Antibody design review: heavy- and light-chain mutations against protein unc-13 homolog B-like

Target, protein unc-13 homolog B-like from Deuterostomia (possibly one domain of it): MSLLCVRVKKAKLQGPPDKFNAYVTLKVQNVKSTTITVRGDQPCWEQDFMFEISRLDLGLIVEVWNKGLIWDTMLGTAWIPTQKHLPFRGGGPW
Starting antibody Fv, heavy and light chains, each numbered sequentially: VH: QVQLVQSGAEVKKPGASVKLSCKASGYTFTDYFIHWVRQAPGQSLEWLGWILAGTGSIQYSQKFQDRVTITRDTSARTSYMELSSLRSGDTAVYFCARFLLDGEQVFLDYWGKGTLVTVSS VL: DIQMTQSPDSLAVSLGERATINCKSSQSLYHKELKRNILAWYQQKPGQPPKVLIYWASTRASGVPDRFSASGSGTDFTLTISSLQAADVAVYYCHQLYDPPFTFGQGTKVEIK

Folding the sequences together gives this model.
């Protein structure tokens, strides 16, 4: 069993600031965690997450979502490999 | 005066790719989704995916996810749909249609005339 | 995926008579927060794109004649043309916008008997 520590810092989104109310979803193995929603085109979450993992080779799925009235829309996604030396923070174009 | 002007008919061989365009006018492009929908001859409509013009958010039908790419150019007010690895079953009329983000009217209100794509050897 | 099934596949109706088209979804289209069914009906004539008739399962779109009406909730929906006119010869589709992929029924062809 290993601990994966992830800090979700901030993103830069393409578009008008009033169009965004974004959150981040982290998925590893069978576990999902989600940040709060933050308005604007430069959301700053600064949230930390810890996962107990049994498999380092499965990686971390990061999804950036925009909260909508009817549907949430995915703004971006990335897969981040987890290894012995992998940093705990997620990255992406957000 | 809302218009969605689609590119002209295409004839392609199996294994090729096609990239279709949908130019919008007469409205605030960034407030709308552009949906891409196809209709094979004599068959129903099939949703391929959407793009939200303002944010670039995309979603694809899972059936097409590994072959379809939807993009937009906000300065040109144009959406593009590219379908790769074409096969004869991809012969269809391809429509673009708009949908207002978070509007009260939940339907595809304006449609392009469609682009016929024919895939034959 | 939400499967949309229409019945009948085709329908022949005399001018001035009632045409009834049914649509069934594989899961509920009722949006709990909006208190609305996210279901639309479209009309399509040959060589043309679809044109909306009904949205929110029962609300007539602007410019659609009173002879078109619709009802239903959850998984069962109905489109009715109360007095068929020649201009109503078309294929009719139900369409769910509840959850992607946004699926259509297979269509119902309406003809004059």
């Amino acid at each position: 069993m290993s601990l994966l520590c992830v800090r979700v810092k901030k993103a830069k989104l393409q578009g008008p600031p009033d169009k965004f109310n974004a959150y981040v979803t982290l998925k590893v193995q069978n576990v999902k965690s989600t940040t709060i929603t933050v308005r604007g085109d430069q959301p700053c979450w600064e949230q930390d997450f810890m996962f107990e993992i049994s498999r380092l080779d499965l990686g971390l799925i990061v999804e950036v979502w925009n909260k909508g009235l009817i549907w949430d829309t995915m703004l971006g996604t990335a897969w981040i490999p987890t290894q012995k030396h992998l940093p705990f923070r997620g990255g992406g174009p957000w | 005066q809302v218009q969605l002007v689609q590119s002209g008919a295409e004839v392609k061989k199996p294994g090729a790719s096609v990239k279709l365009s949908c130019k919008a006018s007469g409205y605030t492009f960034t407030d709308y989704f552009i949906h891409w929908v196809r209709q094979a001859p004599g068959q129903s409509l099939e949703w391929l995916g959407w793009i939200l013009a303002g944010t670039g958010s995309i979603q694809y039908s899972q059936k097409f996810q590994d072959r379809v790419t939807i993009t937009r150019d906000t300065s040109a007010r144009t959406s593009y749909m590219e379908l790769s690895s074409l096969r004869s079953g991809d012969t269809a009329v391809y429509f673009c249609a708009r949908f207002l983000l978070d509007g009260e009217q939940v339907f595809l209100d304006y449609w392009g005339k469609g682009t016929l794509v024919t895939v034959s050897s | 995926d939400i499967q949309m099934t229409q019945s009948p596949d085709s329908l022949a109706v005399s001018l001035g008579e009632r045409a009834t088209i049914n649509c069934k979804s594989s899961q509920s289209l009722y949006h709990k927060e909006l208190k609305r069914n996210i279901l639309a009906w479209y009309q399509q004539k040959p060589g043309q794109p679809p044109k909306v008739l009904i949205y929110w399962a029962s609300t007539r779109a602007s410019g659609v004649p009173d002879r078109f009406s619709a009802s239903g909730s959850g998984t069962d929906f109905t489109l009715t043309i109360s007095s068929l006119q020649a201009a109503d010869v078309a294929v009719y589709y139900c369409h769910q916008l509840y959850d992607p992929p946004f699926t259509f029924g297979q269509g119902t062809k309406v003809e004059i008997k």
Nothing here was measured in the laboratory; the structures and the effects on binding are all computational predictions.

1. The first design carried one mutation, heavy G54L in CDR-H2, tested against the starting antibody as the reference. Predicted affinity rose, and heavy L54 was carried forward into the new reference. Heavy G54 had only grazed target Q14, G15 and P16, since glycine has no side chain to offer. Heavy L54 instead lay against target K19. A likely reason for the gain is that leucine supplied nonpolar surface to cover the aliphatic part of that lysine.

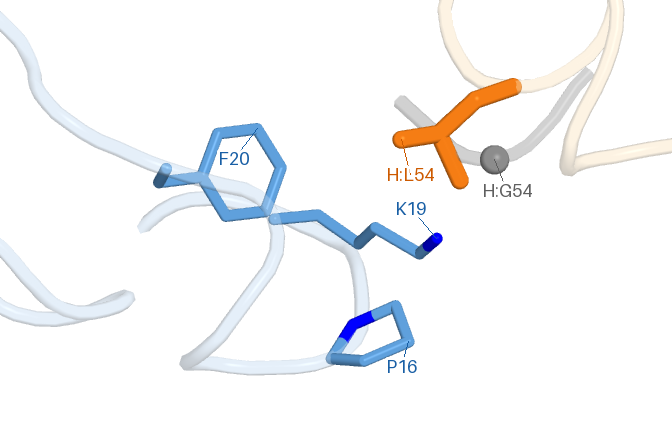
Heavy G54L, with the old side chain in gray, the new one in orange and target P16, K19 and F20 in blue. In every panel, a dashed line is a polar contact in that particular model; only those that persist from model to model count as bonds in the text.

2. This design paired heavy V106L in CDR-H3 with light L97K in CDR-L3. A large predicted loss of binding followed, and the reference was kept. In the reference, heavy V106 rested on target I70, while light L97 covered target W71 and also hydrogen-bonded to it through its own backbone. Neither new side chain could be placed reliably in the model, so the contacts give no firm account of the loss. Placing a charged lysine where leucine had met a tryptophan is a plausible contributor, but the two mutations were never separated.

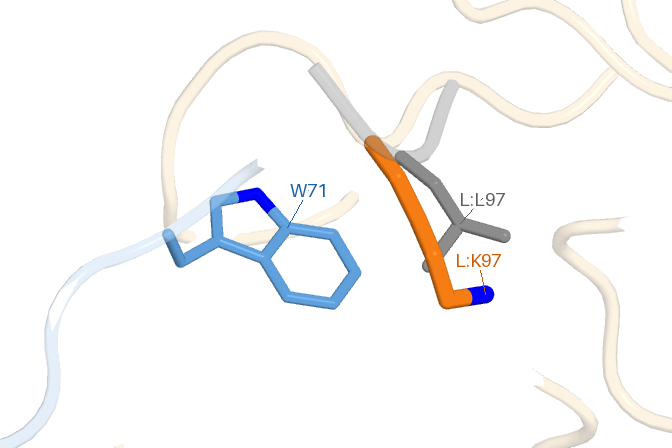
Light L97K laid onto the earlier design's pose, with target W71.

3. Heavy F33I, in CDR-H1, was tried alone. Predicted binding was reduced, so heavy F33 stayed. The phenylalanine had touched both target W71 and target T73; the isoleucine kept the tryptophan but lost the threonine. The loss probably reflects the smaller, non-aromatic side chain, which covers less of this part of the target.

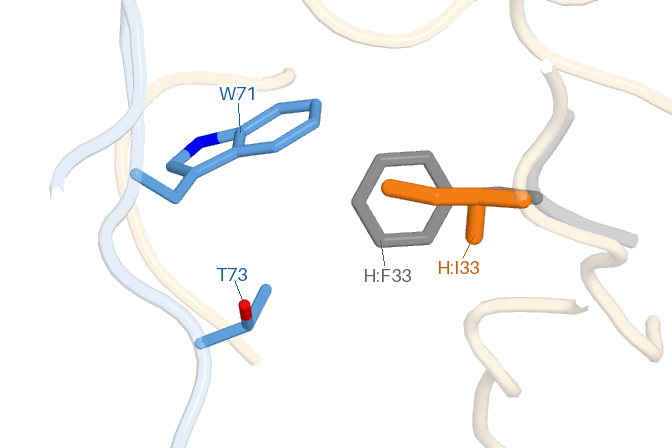
Heavy F33I beside target W71 and T73.

4. Next came heavy D102T, in CDR-H3. It brought a predicted loss, and the reference did not change. The aspartate side chain had hydrogen-bonded to the backbone of target L69 and lain against that residue. Threonine kept neither contact and made only a slight approach to target K19. Threonine is polar too, but it has no charge, and the lost hydrogen bond is the likeliest explanation for the fall.

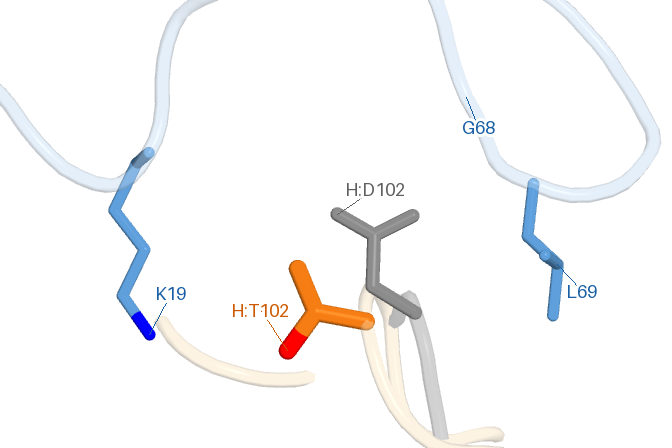
Heavy D102T with target K19, G68 and L69.

5. Two mutations were combined here: heavy G103R in CDR-H3 and light Y98F in CDR-L3. Predicted binding was essentially unchanged, and neither was adopted. Heavy R103 settled against target L69, which the glycine had scarcely met, and light F98 gained a backbone hydrogen bond to target W71. Heavy L101 also reached target I70 and W71. Against that, heavy D102 lost its hydrogen bond to the backbone of target L69, and light L97 moved off target W71. The gains and losses may simply have offset each other.

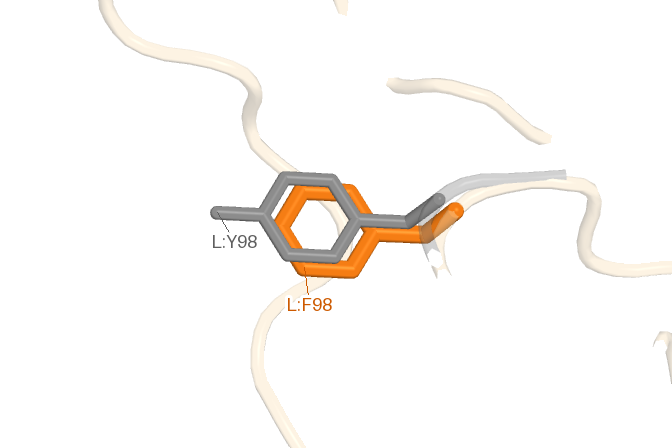
Light Y98F, with no target residue close enough to be drawn.

6. Heavy F99Y, in CDR-H3, was joined with light Y98T, in CDR-L3. The model predicted no real difference from the reference, which stood. Heavy Y99 kept the contact with target W71 that heavy F99 had made, and light T98, like the tyrosine before it, only skimmed that tryptophan. Heavy D102 now also met target G68. Retaining an aromatic ring at heavy 99 probably helped preserve the W71 contact, although the pair cannot show what either mutation did alone.

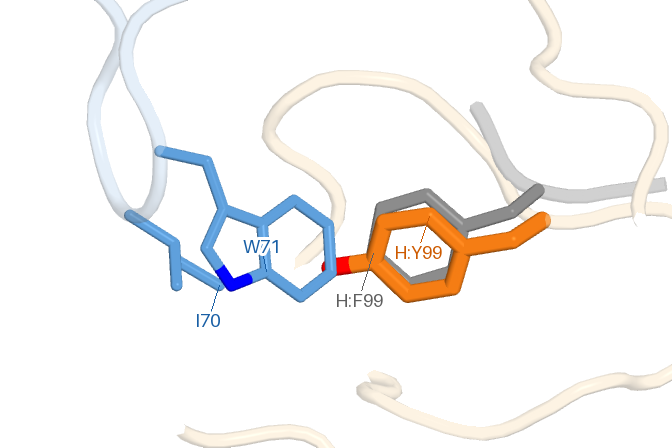
Heavy F99Y with target I70 and W71.

7. Heavy T55I in CDR-H2 and light L97I in CDR-L3 were introduced together. Predicted affinity fell, and both were dropped. Before the change, heavy T55 sat against target L75, and light L97 combined side-chain contact with target W71 and a backbone hydrogen bond to it. The model gave no dependable placement for either isoleucine. The contacts therefore do not explain the loss, and it cannot be assigned to one mutation.

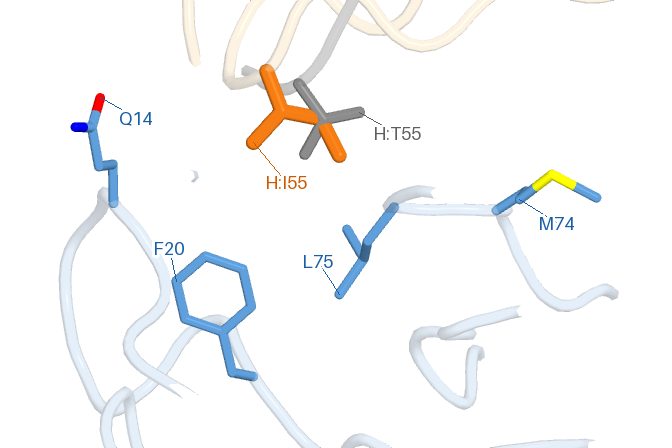
Heavy T55I with target Q14, F20, M74 and L75.

8. Light Y98L, in CDR-L3, was tested on its own. It improved predicted binding and became part of the reference. The tyrosine had hardly met target W71, whereas the leucine formed a hydrogen bond to it through its backbone. That bond is not a sufficient explanation, because light F98 had gained it as well, in a pair that came out level. Leucine's smaller, nonpolar side chain may simply suit this spot better.

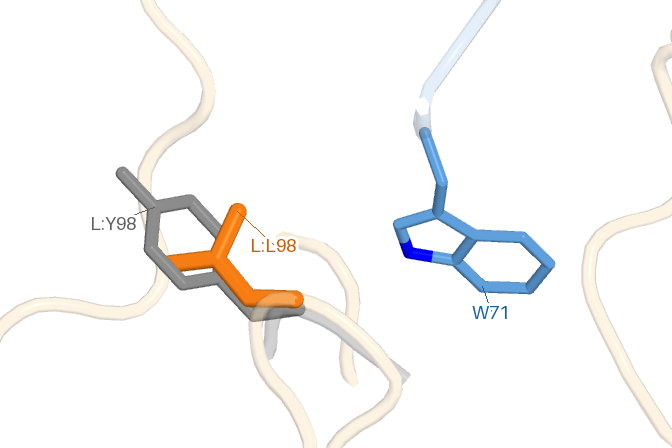
Light Y98L beside target W71.

9. Two light-chain mutations came together, I38V in CDR-L1 and F102Q in CDR-L3. Predicted affinity rose again, and both were carried forward. Light V38 made contact with target I70, where the isoleucine had made no lasting one, and light Q102 stayed against target W71 as light F102 had. Heavy H35 also reached target W71, while heavy D102 came away from target L69. The new nonpolar contact at light V38 may have helped, but the benefit belongs to the pair.

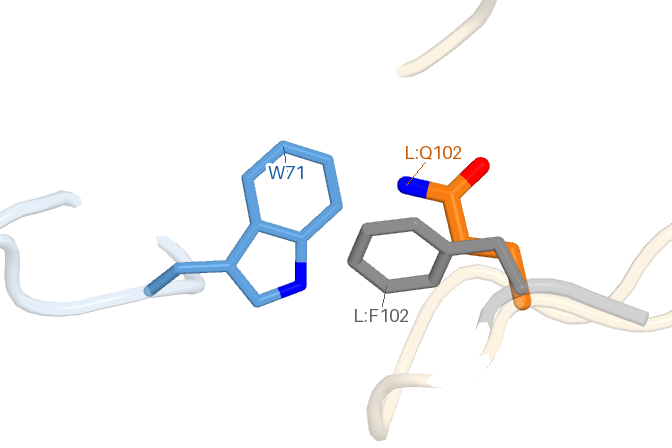
Light F102Q beside target W71.

10. Heavy D31N, in CDR-H1, removed a negative charge. Predicted binding was about level with the reference, so heavy D31 was kept. The aspartate had formed a salt bridge with target K19; the uncharged asparagine only brushed the lysine. The even result suggests that this salt bridge, though chemically sensible, adds little to predicted affinity in this setting.

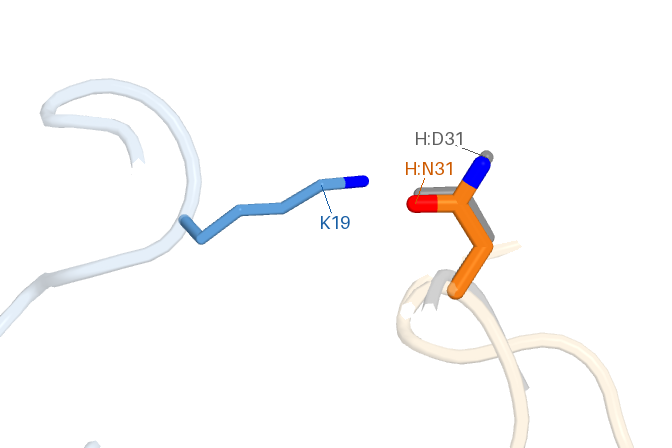
Heavy D31N with target K19.

11. This design combined heavy F33Y in CDR-H1 with light Q102F in CDR-L3, the latter restoring the starting residue. Predicted binding dropped sharply, and the reference was retained. Heavy Y33 still met target W71 and T73, and light F102 still met target W71. The listed contacts thus leave the large loss unexplained. Tyrosine's added polar hydroxyl might be unwelcome at heavy 33, but the pair does not test that separately.

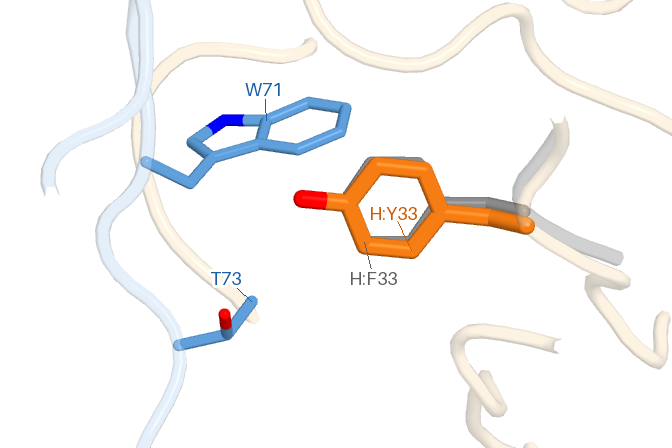
Heavy F33Y with target W71 and T73.

12. Heavy D31S in CDR-H1 was paired with light L98W in CDR-L3. The result was a large predicted loss, and neither mutation was kept. Heavy S31 gave up the salt bridge with target K19. Light W98 touched target I70 and W71 as lightly as the leucine had, while light W56 gained contact with target L69. Since heavy D31N had been neutral, loss of the charge alone seems an unlikely cause. The bulky tryptophan is the stronger suspect, though it was not isolated.

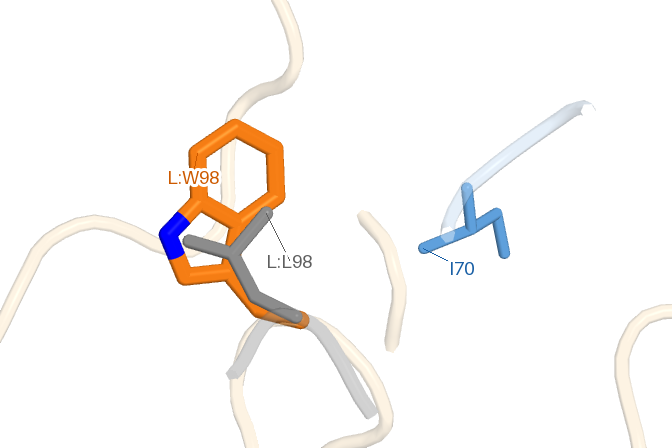
Light L98W beside target I70.

13. Heavy D102Y, in CDR-H3, was made alone. It lowered predicted affinity, and the aspartate remained. In this reference heavy D102 had no lasting target contact, whereas heavy Y102 lay against target K19 and hydrogen-bonded both to that residue's backbone and to target N66. More contacts did not mean stronger predicted binding, and those listed do not reveal why. A cost of fitting the much larger side chain is possible.

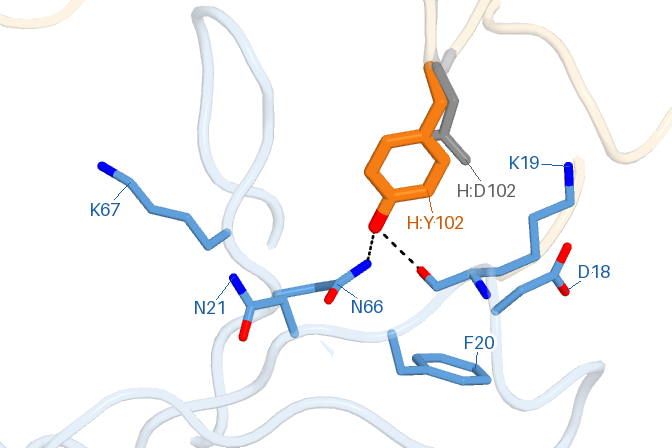
Heavy D102Y with target D18, K19, F20, N21, N66 and K67.

14. Heavy L101M, in CDR-H3, and light P101L, in CDR-L3, were made together. Predicted binding improved, and the pair entered the reference. Heavy M101 settled against target K19, which the leucine had only grazed; light 101 had no lasting target contact before or after. Elsewhere, heavy D102 returned to target L69, and light H31 met target I70 and hydrogen-bonded to its backbone, while heavy H35 left target W71. Methionine's long, nonpolar side chain may suit the lysine's aliphatic portion, but the credit remains shared.

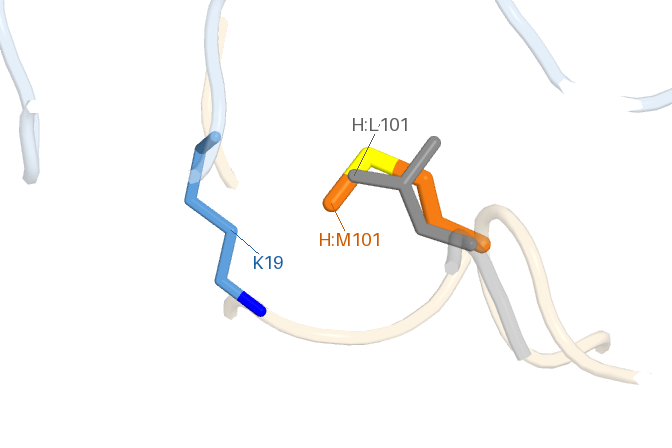
Heavy L101M with target K19.

15. Heavy F99N and heavy D102T, both in CDR-H3, formed the next design. It showed a predicted loss and was set aside. Heavy N99 lost the phenylalanine's contact with target W71, and heavy T102 lost the aspartate's contact with target L69 and the hydrogen bond to its backbone. Light H31 also lost its hydrogen bond to target I70, despite new contacts from heavy L52 to target T73 and light Q102 to target W71. Heavy D102T had already lowered predicted affinity alone, so it probably contributed here; the share due to heavy F99N is unknown.

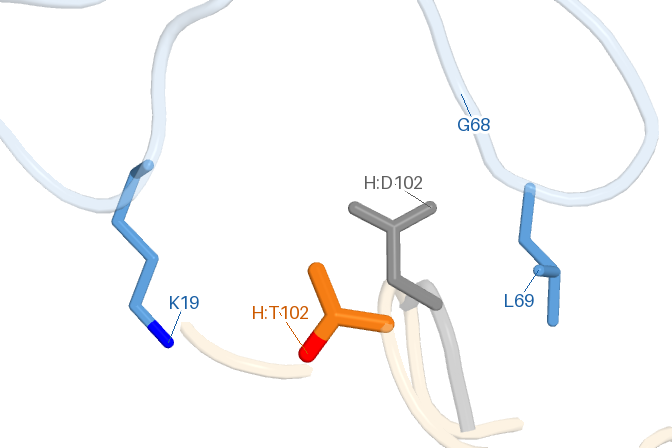
Heavy D102T with target K19, G68 and L69.

16. Heavy L54Y, in CDR-H2, revisited the position first changed from glycine. Predicted affinity fell, and heavy L54 stayed. The tyrosine touched target G15, P16, K19 and F20, a wider area than the leucine, which had met K19. Meanwhile heavy T55 lost target F20 and heavy M101 lost target K19. The larger side chain may have displaced these neighbors, making its own added contacts a poor trade.

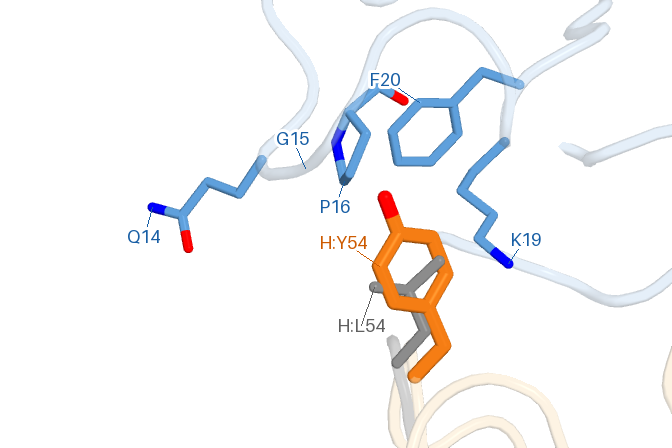
Heavy L54Y with target Q14, G15, P16, K19 and F20.

The best design was therefore the one from design 14, carrying heavy G54L and L101M with light I38V, Y98L, P101L and F102Q. Its predicted affinity was far above that of the starting antibody.
Final antibody Fv, heavy and light chains: VH: QVQLVQSGAEVKKPGASVKLSCKASGYTFTDYFIHWVRQAPGQSLEWLGWILALTGSIQYSQKFQDRVTITRDTSARTSYMELSSLRSGDTAVYFCARFLMDGEQVFLDYWGKGTLVTVSS VL: DIQMTQSPDSLAVSLGERATINCKSSQSLYHKELKRNVLAWYQQKPGQPPKVLIYWASTRASGVPDRFSASGSGTDFTLTISSLQAADVAVYYCHQLLDPLQTFGQGTKVEIK

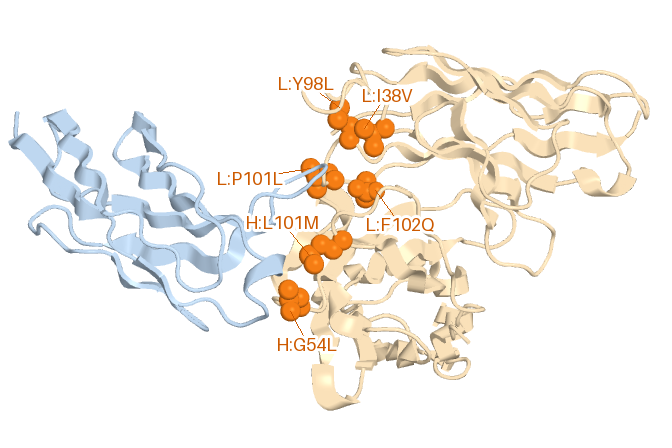
The whole final complex, with the target in pale blue, the binder in pale orange and the side chains that differ from the start as orange spheres.

What this target wants, as far as the predictions go, is a mostly nonpolar surface around target W71 and I70, with a few well-placed polar contacts. They favor phenylalanine at heavy 33, since isoleucine lowered predicted affinity and tyrosine appeared in a much weaker pair. An aromatic residue looks suitable at heavy 99: tyrosine was tolerated in a pair, while asparagine appeared in a losing one. Heavy W50, against target W71 and T73, and heavy S57, hydrogen-bonded to the backbone of target M74, were never varied, so their importance is untested.

Near target K19, the predictions favor leucine at heavy 54 over both glycine and tyrosine, and methionine at heavy 101 is promising but was tested only with a light-chain change. Aspartate at heavy 102 is best kept, as threonine and tyrosine each lowered predicted affinity alone. The charge at heavy 31 appears dispensable, at least when asparagine replaces it.

On the light chain, leucine is favored at 98, and tryptophan there is a risk. Leucine at 97 is the cautious choice, because lysine and isoleucine both appeared in losing pairs. Valine at 38 and glutamine at 102 were favored together. Above all, extra contacts should not be pursued for their own sake: heavy D102Y and heavy L54Y both added them and were still predicted to bind less well.